Nanobody mutations at the surface of stage V sporulation protein G

The target, stage V sporulation protein G from Bacillota: MKQAPDPTLTSQRETLPMQVDVKIHSLHASGPVLADASVNLNGCFAIRGVKVVEGSNGPFVSMPSYKGRDGYKDICFPCTKEFHQQFHQAVLDAYQQTLAQIPQRQQEGQSQDAPPAPEMKM

The starting nanobody: QVQLQESGGGLVQAGGSLRLSCTTSGFYDGIYRLSWFRQAPGEEREFVGRIEVLFDVTRYADSVKGRFTISRDNAKNTFYLQMNSLKTEDTAVYYCAAEVYGDLDPYWGQGTQVTVSS

Backbone model:
């Protein structure tokens, strides 16, 4: 006989599994933005404007945001720790895999698909 | 209930330093992002800096980069804003805001005044 499940588990971990599919649209050789991405959740919800940015401890994932009264606010975001980790890692893995797929391109760094000049901040 | 309290503000001469604290209770381990904002009289609230807690990544507004540093002490459930090389334009009420897993809106402190005199 299998271990009797805790009866309170009718609601435990009934969160739907979340499939996170990432597409890297562009890579940037320099600047605070390292890559532009989109994300599809479960094949049925698309998020544009996800970015990989240079942070204090390496690349991290920036969500699309708008400027509100109290500064920039994320338009959408993972709201549980477990999914936050999954989402972040999926985007970073896709970024690293995309970097690894350009060894024959002149990685010595002159291919400049420069973003539009006005994205400069400061 | 979530409570944030800023402290450490005060009067300081230009070129001086202050360290602000943002103390949390009841949910420190659920905070995934902690941000500092400031608002001078008659101005809009301005982003100062933030820490992405889960990933230990900090970002700062250009106006404070290199002068301000965010850190934390997990044993005290406290985040800090170290402010160095202060300028008169840094005079403002400083706020911390915490974003917590499971909640859609951030929690705000009541603010602490920083006044930089020349």
């Amino acid at each position: 006989m299998k271990q009797a499940p805790d009866p309170t588990l009718t609601s435990q971990r009934e969160t739907l599994p979340m499939q996170v599919d990432v597409k890297i649209h562009s890579l940037h050789a320099s600047g605070p933005v390292l890559a532009d991405a989109s994300v599809n959740l479960n094949g049925c919800f698309a998020i544009r404007g996800v970015k990989v940015v240079e942070g204090s401890n390496g690349p991290f994932v920036s969500m699309p945001s708008y400027k509100g009264r109290d500064g920039y606010k994320d338009i959408c975001f993972p709201c549980t720790k477990e999914f936050h980790q999954q989402f972040h890692q999926a985007v970073l893995d896709a970024y690293q895999q995309t970097l690894a797929q350009i060894p024959q391109r002149q990685q010595e760094g002159q291919s400049q698909d420069a973003p539009p000049a006005p994205e400069m901040k400061m | 209930q979530v409570q944030l309290q800023e402290s450490g503000g005060g009067l300081v001469q230009a070129g001086g330093s202050l360290r602000l604290s943002c103390t949390t209770s009841g949910f420190y381990d659920g905070i995934y992002r902690l941000s500092w904002f400031r608002q001078a009289p008659g101005e809009e609230r301005e982003f100062v800096g933030r820490i992405e807690v889960l990933f230990d990544v900090t970002r700062y507004a250009d106006s404070v980069k290199g002068r301000f540093t965010i850190s934390r002490d997990n044993a005290k459930n406290t985040f800090y804003l170290q402010m160095n090389s202060l300028k008169t334009e840094d005079t403002a009420v400083y706020y911390c805001a915490a974003e917590v897993y499971g909640d859609l809106d951030p929690y705000w402190g009541q603010g602490t005044q920083v006044t930089v005199s020349s």

Numbering is sequential along each chain, with no antibody scheme. The site ran from the target loop at S56 and N57, across F60 and the helix bearing K81, H84, H88 and L92, to the loop at F77 to T80 and the charged stretch from D70 to D74.

At the start, the binder's CDR2 laid L54 and F55 against the helix and E52 and V57 against target F60, while its D56 and T58 hydrogen-bonded to the S56 loop. In CDR3, Y101 met the helix, G102 paired its backbone with target C79, and L104 rested on target F77. Binder R33 and R45 formed salt bridges with target D74 and D70, respectively. Every structure and binding outcome here was computed, and none was measured.

The first mutant, Y32F+V100A+G102S+L104P, came out level with the start in the prediction and was not kept. F32 sat more fully on target F77 than the tyrosine had, and P104 retained its contact there, but S102 lost the backbone bond to target C79. Position 100 stayed off the target. A gain and a loss may have cancelled.

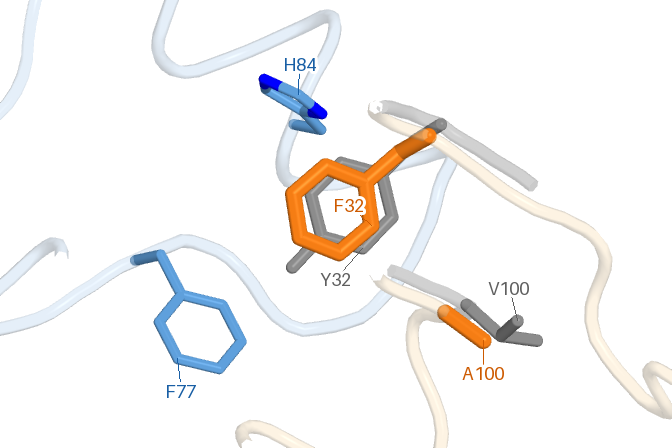
Y32F and V100A near target F77 and H84, with old side chains gray, new ones orange and target residues blue. Only one of the repeated predictions is pictured each time, with dashes for its possible hydrogen bonds; the discussion ignores those that don't recur across predictions.

E52H+F55L+V57T+T58S fell far behind the start, and the prediction could not place it reliably. The replaced CDR2 residues had covered target G55, F60, H84 and H88 and bonded to S56, so the loop probably lost too much of its fit at once.

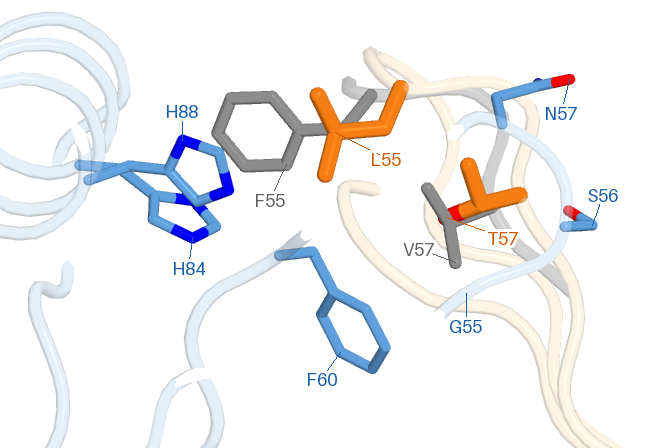
F55L and V57T, laid onto the earlier design's pose, with target G55, F60, H84 and H88.

L54S+F55Q+Y101T also came out far behind, with no dependable binding mode. All three original side chains had leaned on the target helix around H84, and smaller or more polar ones presumably could not bury that surface.

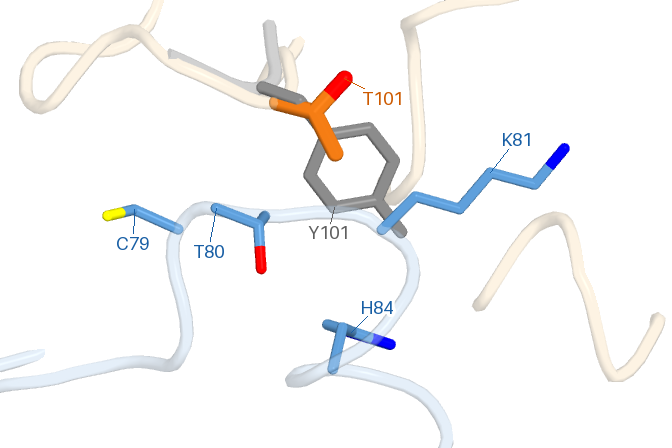
Y101T beside target C79, T80, K81 and H84.

The prediction put L54N+F55Y+V57S+P106D ahead, making it the best design so far. In a shifted pose, Y55 lay against target F60, H88 and L92, where the phenylalanine had met H84 and H88. It also hydrogen-bonded to target H88 and the V61 backbone, as an added hydroxyl allows, and through its own backbone to target N57. Binder S57 stayed on F60 and added a bond to the target S56 backbone, while D106 formed a salt bridge with target K73 where proline had made no lasting contact. These gains apparently outweighed N54's retreat from the helix and the loss of the bonds from binder D56 and Y101.

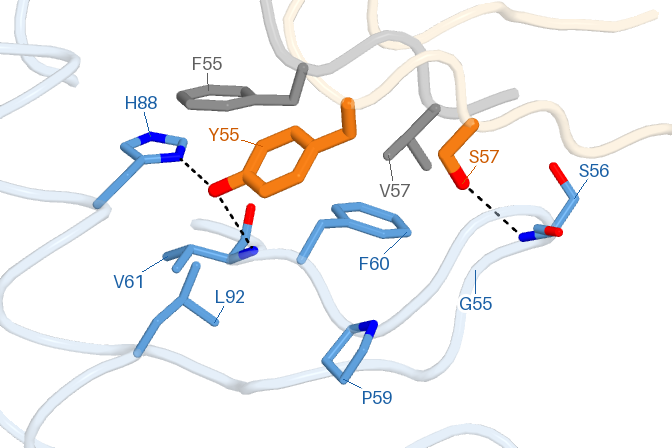
F55Y and V57S among target S56, F60, V61, H88 and L92.

Made on that new design, Y32F+R33Y+G102N+D106E landed far behind. Y33 traded the salt bridge with target D74 for a hydrogen bond and packing, while F32 settled on target F77 and positions 102 and 106 kept their bonds. The pose moved, and CDR2 lost bonds to target V61 and S56, which may explain the size of the drop.

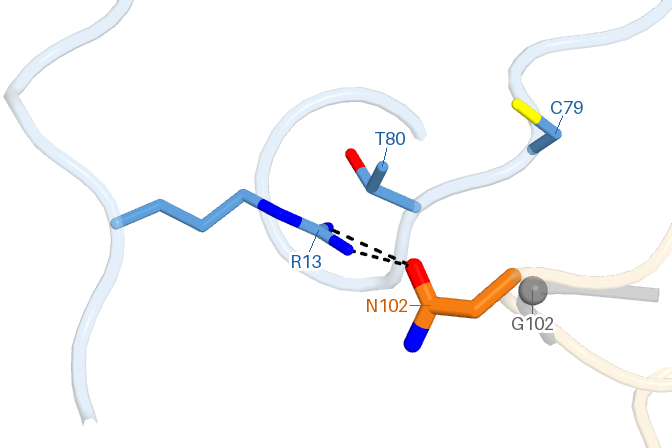
G102N near target R13, C79 and T80.

Y32H+R33E+L104G+Y107F trailed far behind too, without a trustworthy pose. Both tyrosines had only grazed the target. The likelier causes were an acid replacing the arginine that faced target D74, and glycine removing the side chain that had covered target F77.

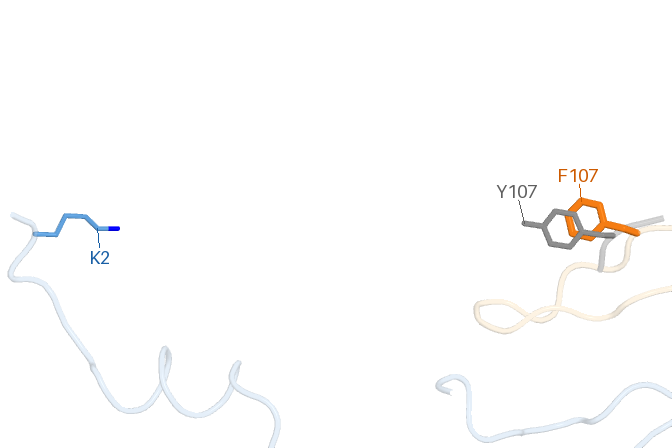
Y107F near target K2.

With N54Y+S57N+D106N, the binder came out behind in the prediction. Y54 gained contact with target H84, Q85 and H88, and the new asparagine at 57 bonded to the backbone of target N57 instead of S56. However, the salt bridge to target K73 disappeared and binder E52 left target F60, perhaps costing more than the new ring supplied.

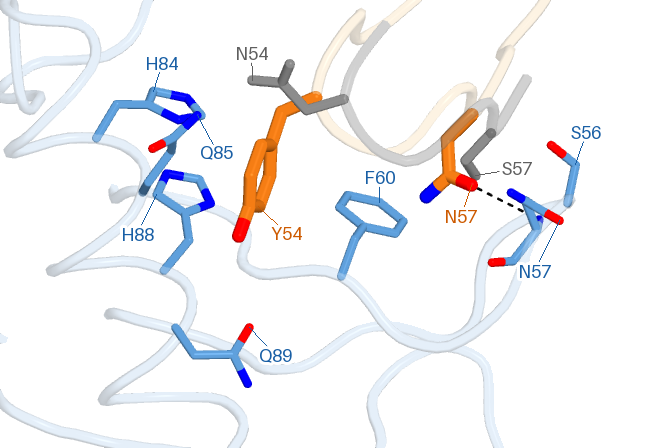
S57N and N54Y with target N57, F60, H84, Q85 and H88.

G30E+G102Y+L104I came out ahead and became the best design so far. Y102 preserved the glycine's backbone bond with target C79, while its side chain lay against target T80 and R13 and hydrogen-bonded to the arginine. I104 took over the contact with target F77, and position 30 remained free. The tyrosine was the most plausible contributor, though it was not tested alone.

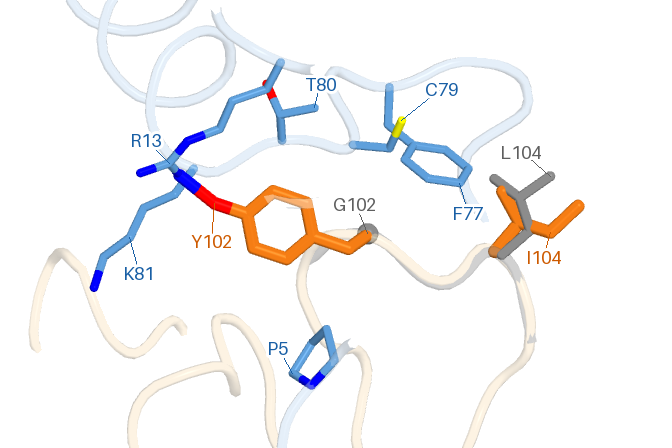
G102Y and L104I, with the old binder laid onto the new pose, near target R13, F77, C79 and T80.

Against this design, S57F+Y102I finished far behind and could not be placed with confidence. Phenylalanine could not make the serine's bond to the target S56 backbone and may have crowded that loop. Isoleucine lacked the ring and hydroxyl that had engaged target R13.

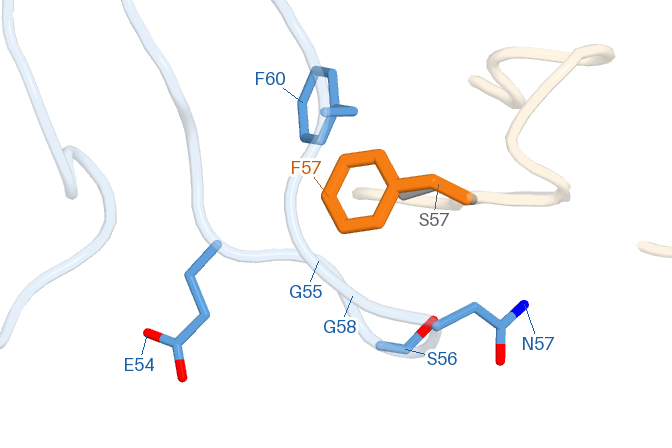
S57F beside target G55, S56, N57 and F60.

The prediction left G26L+R33K+T58Q+Y101Q far behind, again with an uncertain pose. G26 had been off the interface, but the other three had held target D74, S56 and the surface from T80 to H84. Lysine conserved the charge at 33, yet with several anchors altered together, none could be singled out.

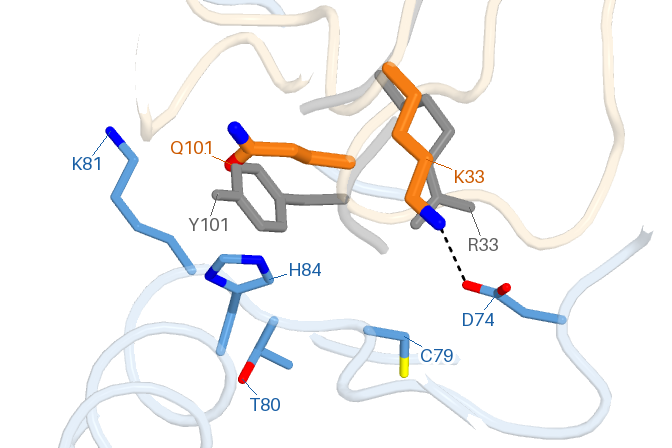
Y101Q and R33K with target D74, T80, K81 and H84.

G26V+Y55N+Y102D came out behind by a wide margin. N55 and D102 kept only their backbone bonds, to target N57 and C79, and V26 found no partner. The pose shifted and CDR2 rearranged its bonds to the target loop, which seemingly could not make up for uncovering target H88, L92, R13 and T80.

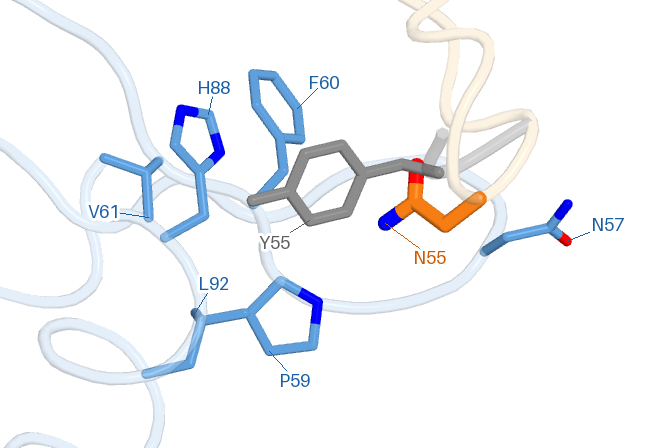
Y55N among target N57, F60, V61, H88 and L92.

Y101L+Y102N likewise dropped far behind. Leucine still reached target K81 and H84, but N102 merely brushed target C79 and T80, losing the backbone bond and the hold on R13. Binder S57 also slipped off target F60. The contacts pointed more toward position 102 than 101.

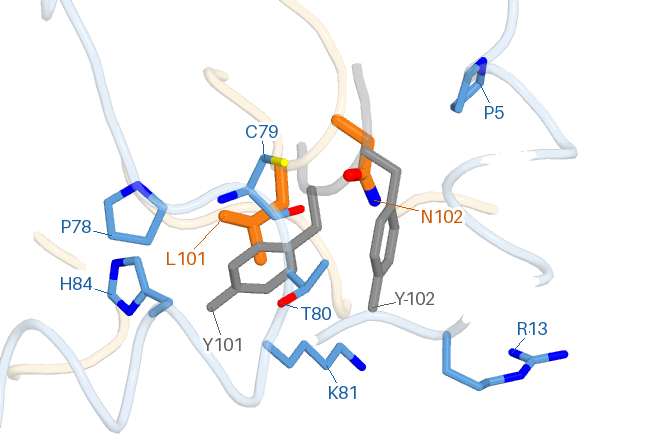
Y101L and Y102N near target R13, C79, T80, K81 and H84.

Next, G26A+D29S+Y102T ended far behind in the prediction. Positions 26 and 29 had little or no contact to lose. T102, however, gave up target R13, T80 and the bond to C79, and binder S57 again left F60, suggesting that a short polar residue was a poor substitute for this tyrosine.

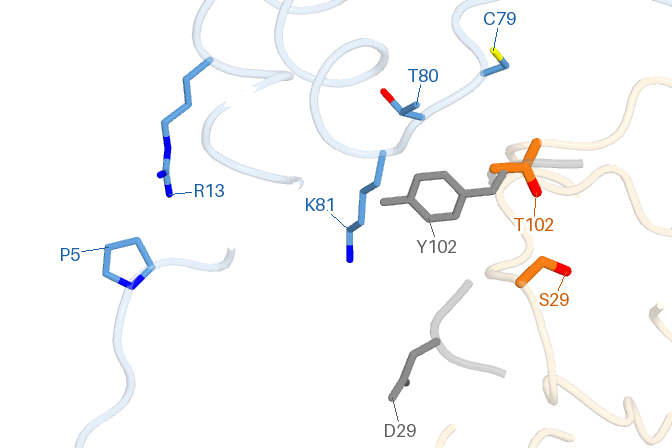
Y102T and D29S with target R13, C79, T80 and K81.

E30S+Y55F+Y102G, which restored two starting residues, came out far behind. F55 still met target F60 and H88 but lost L92 and its hydrogen bonds, and G102 retained only the backbone pairing. Position 30 stayed free, and closer contact between binder N54 and target H84 evidently did not compensate.

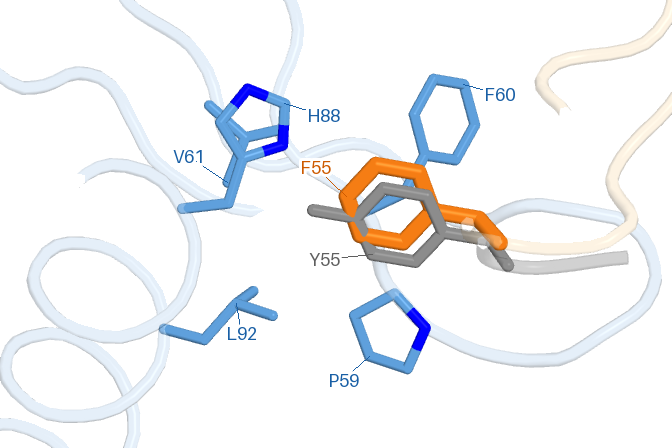
Y55F beside target F60, V61, H88 and L92.

Y32W+V100A moved ahead in the prediction and was carried forward as the best design so far. Where tyrosine had skimmed target F77 and H84, the larger indole lay against both. A100, like the valine, had no lasting contact, so better filling at 32 was the likelier explanation. In this design, binder Y102 bonded to target E82 rather than R13, and S57 no longer rested on target F60.

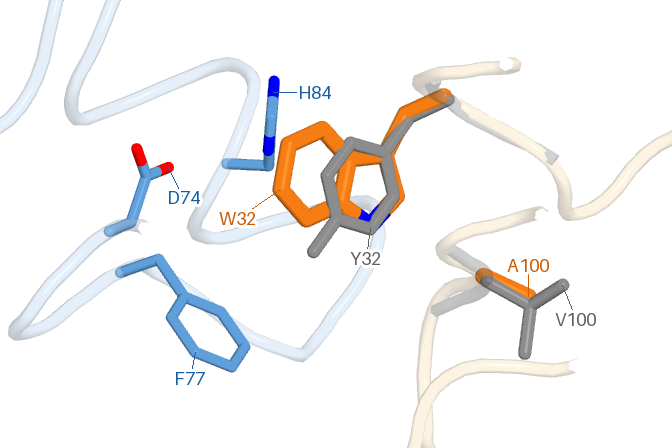
Y32W and V100A near target D74, F77 and H84.

W32F+S57V fell far behind that design. The smaller ring kept target F77 but lost H84, and valine exchanged the bond to the target S56 backbone for contact with F60. The pose shifted and binder Y55 left target L92. A new salt bridge from E30 to target K81, and contact between Y101 and target C79, were apparently insufficient.

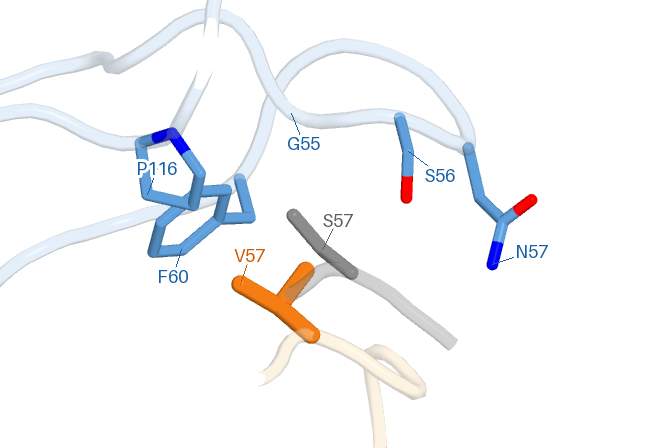
S57V beside target G55, S56, N57 and F60.

Y55F+T58V+Y101K+Y102K came out far behind, with no reliable placement. The CDR2 mutations removed hydroxyls from residues that had bonded to target V61, H88 and S56. The lysines replaced both rings at target T80 with flexible positive chains, possibly repelled by the neighbouring K81.

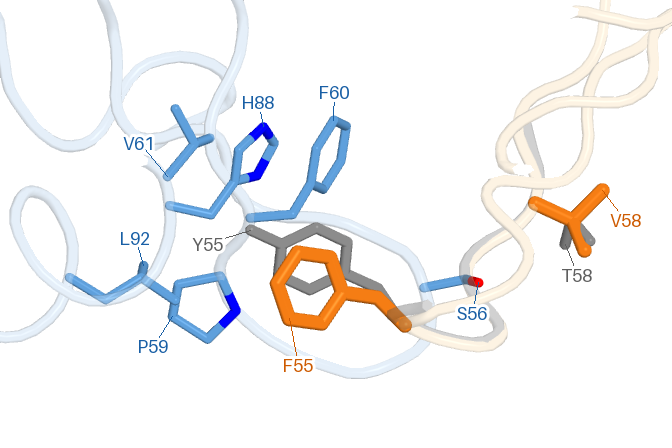
Y55F and T58V, laid onto the earlier design's pose, with target S56, F60, V61 and H88.

The prediction placed Y102S+I104P behind. Serine maintained the backbone bond with target C79 but lost T80 and E82, and proline only just reached target F77. Although binder Y101 picked up contact with C79, CDR3 probably covered this loop less well overall.

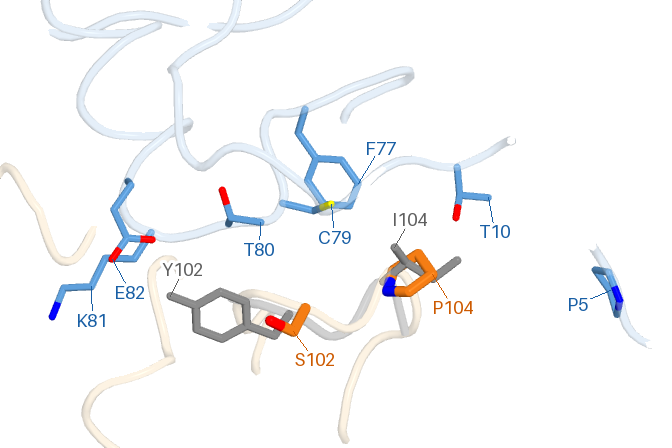
Y102S and I104P near target F77, C79, T80 and E82.

W32Y+Y102G also came out behind. Y32 returned to glancing contact with target F77 and H84, and glycine kept the bond to target C79 while giving up T80 and E82. This was consistent with both large rings contributing, without separating their shares.

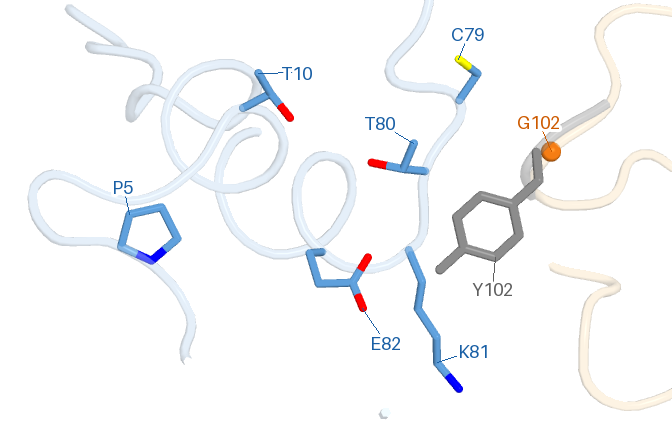
Y102G beside target C79, T80 and E82.

The best design overall came out far ahead of the start in the prediction, with a confidently modelled interface. It carried G30E+Y32W+L54N+F55Y+V57S+V100A+G102Y+L104I+P106D.

Its sequence: QVQLQESGGGLVQAGGSLRLSCTTSGFYDEIWRLSWFRQAPGEEREFVGRIEVNYDSTRYADSVKGRFTISRDNAKNTFYLQMNSLKTEDTAVYYCAAEAYYDIDDYWGQGTQVTVSS

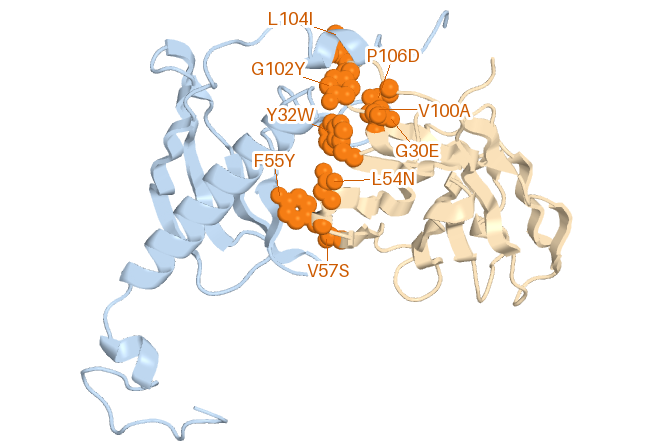
The whole final complex, with the target pale blue, the binder pale orange and side chains that differ from the start as orange spheres.

Since mutations always came in groups, the preferences at single positions remain inferences. The predictions favored a binder built around large aromatic side chains: tyrosine at 55 to cover target F60, H88 and L92 and bond to V61 and H88, tryptophan at 32 to span target F77 and H84, and tyrosines at 101 and 102 around target T80, with the backbone of 102 paired to C79. They also favored small hydroxyl residues at 57 and 58 for target S56, and an aliphatic residue at 104 for target F77. Complementary charges completed the interface, with binder R33, R45 and D106 facing target D74, D70 and K73, while framework F37 and W108 lay against D70 and E52 against F60. The predictions went against designs that shrank the tyrosines or the tryptophan, removed the hydroxyl at 55, replaced S57 with a hydrophobic residue, or gave up the salt bridges at 33 or 106.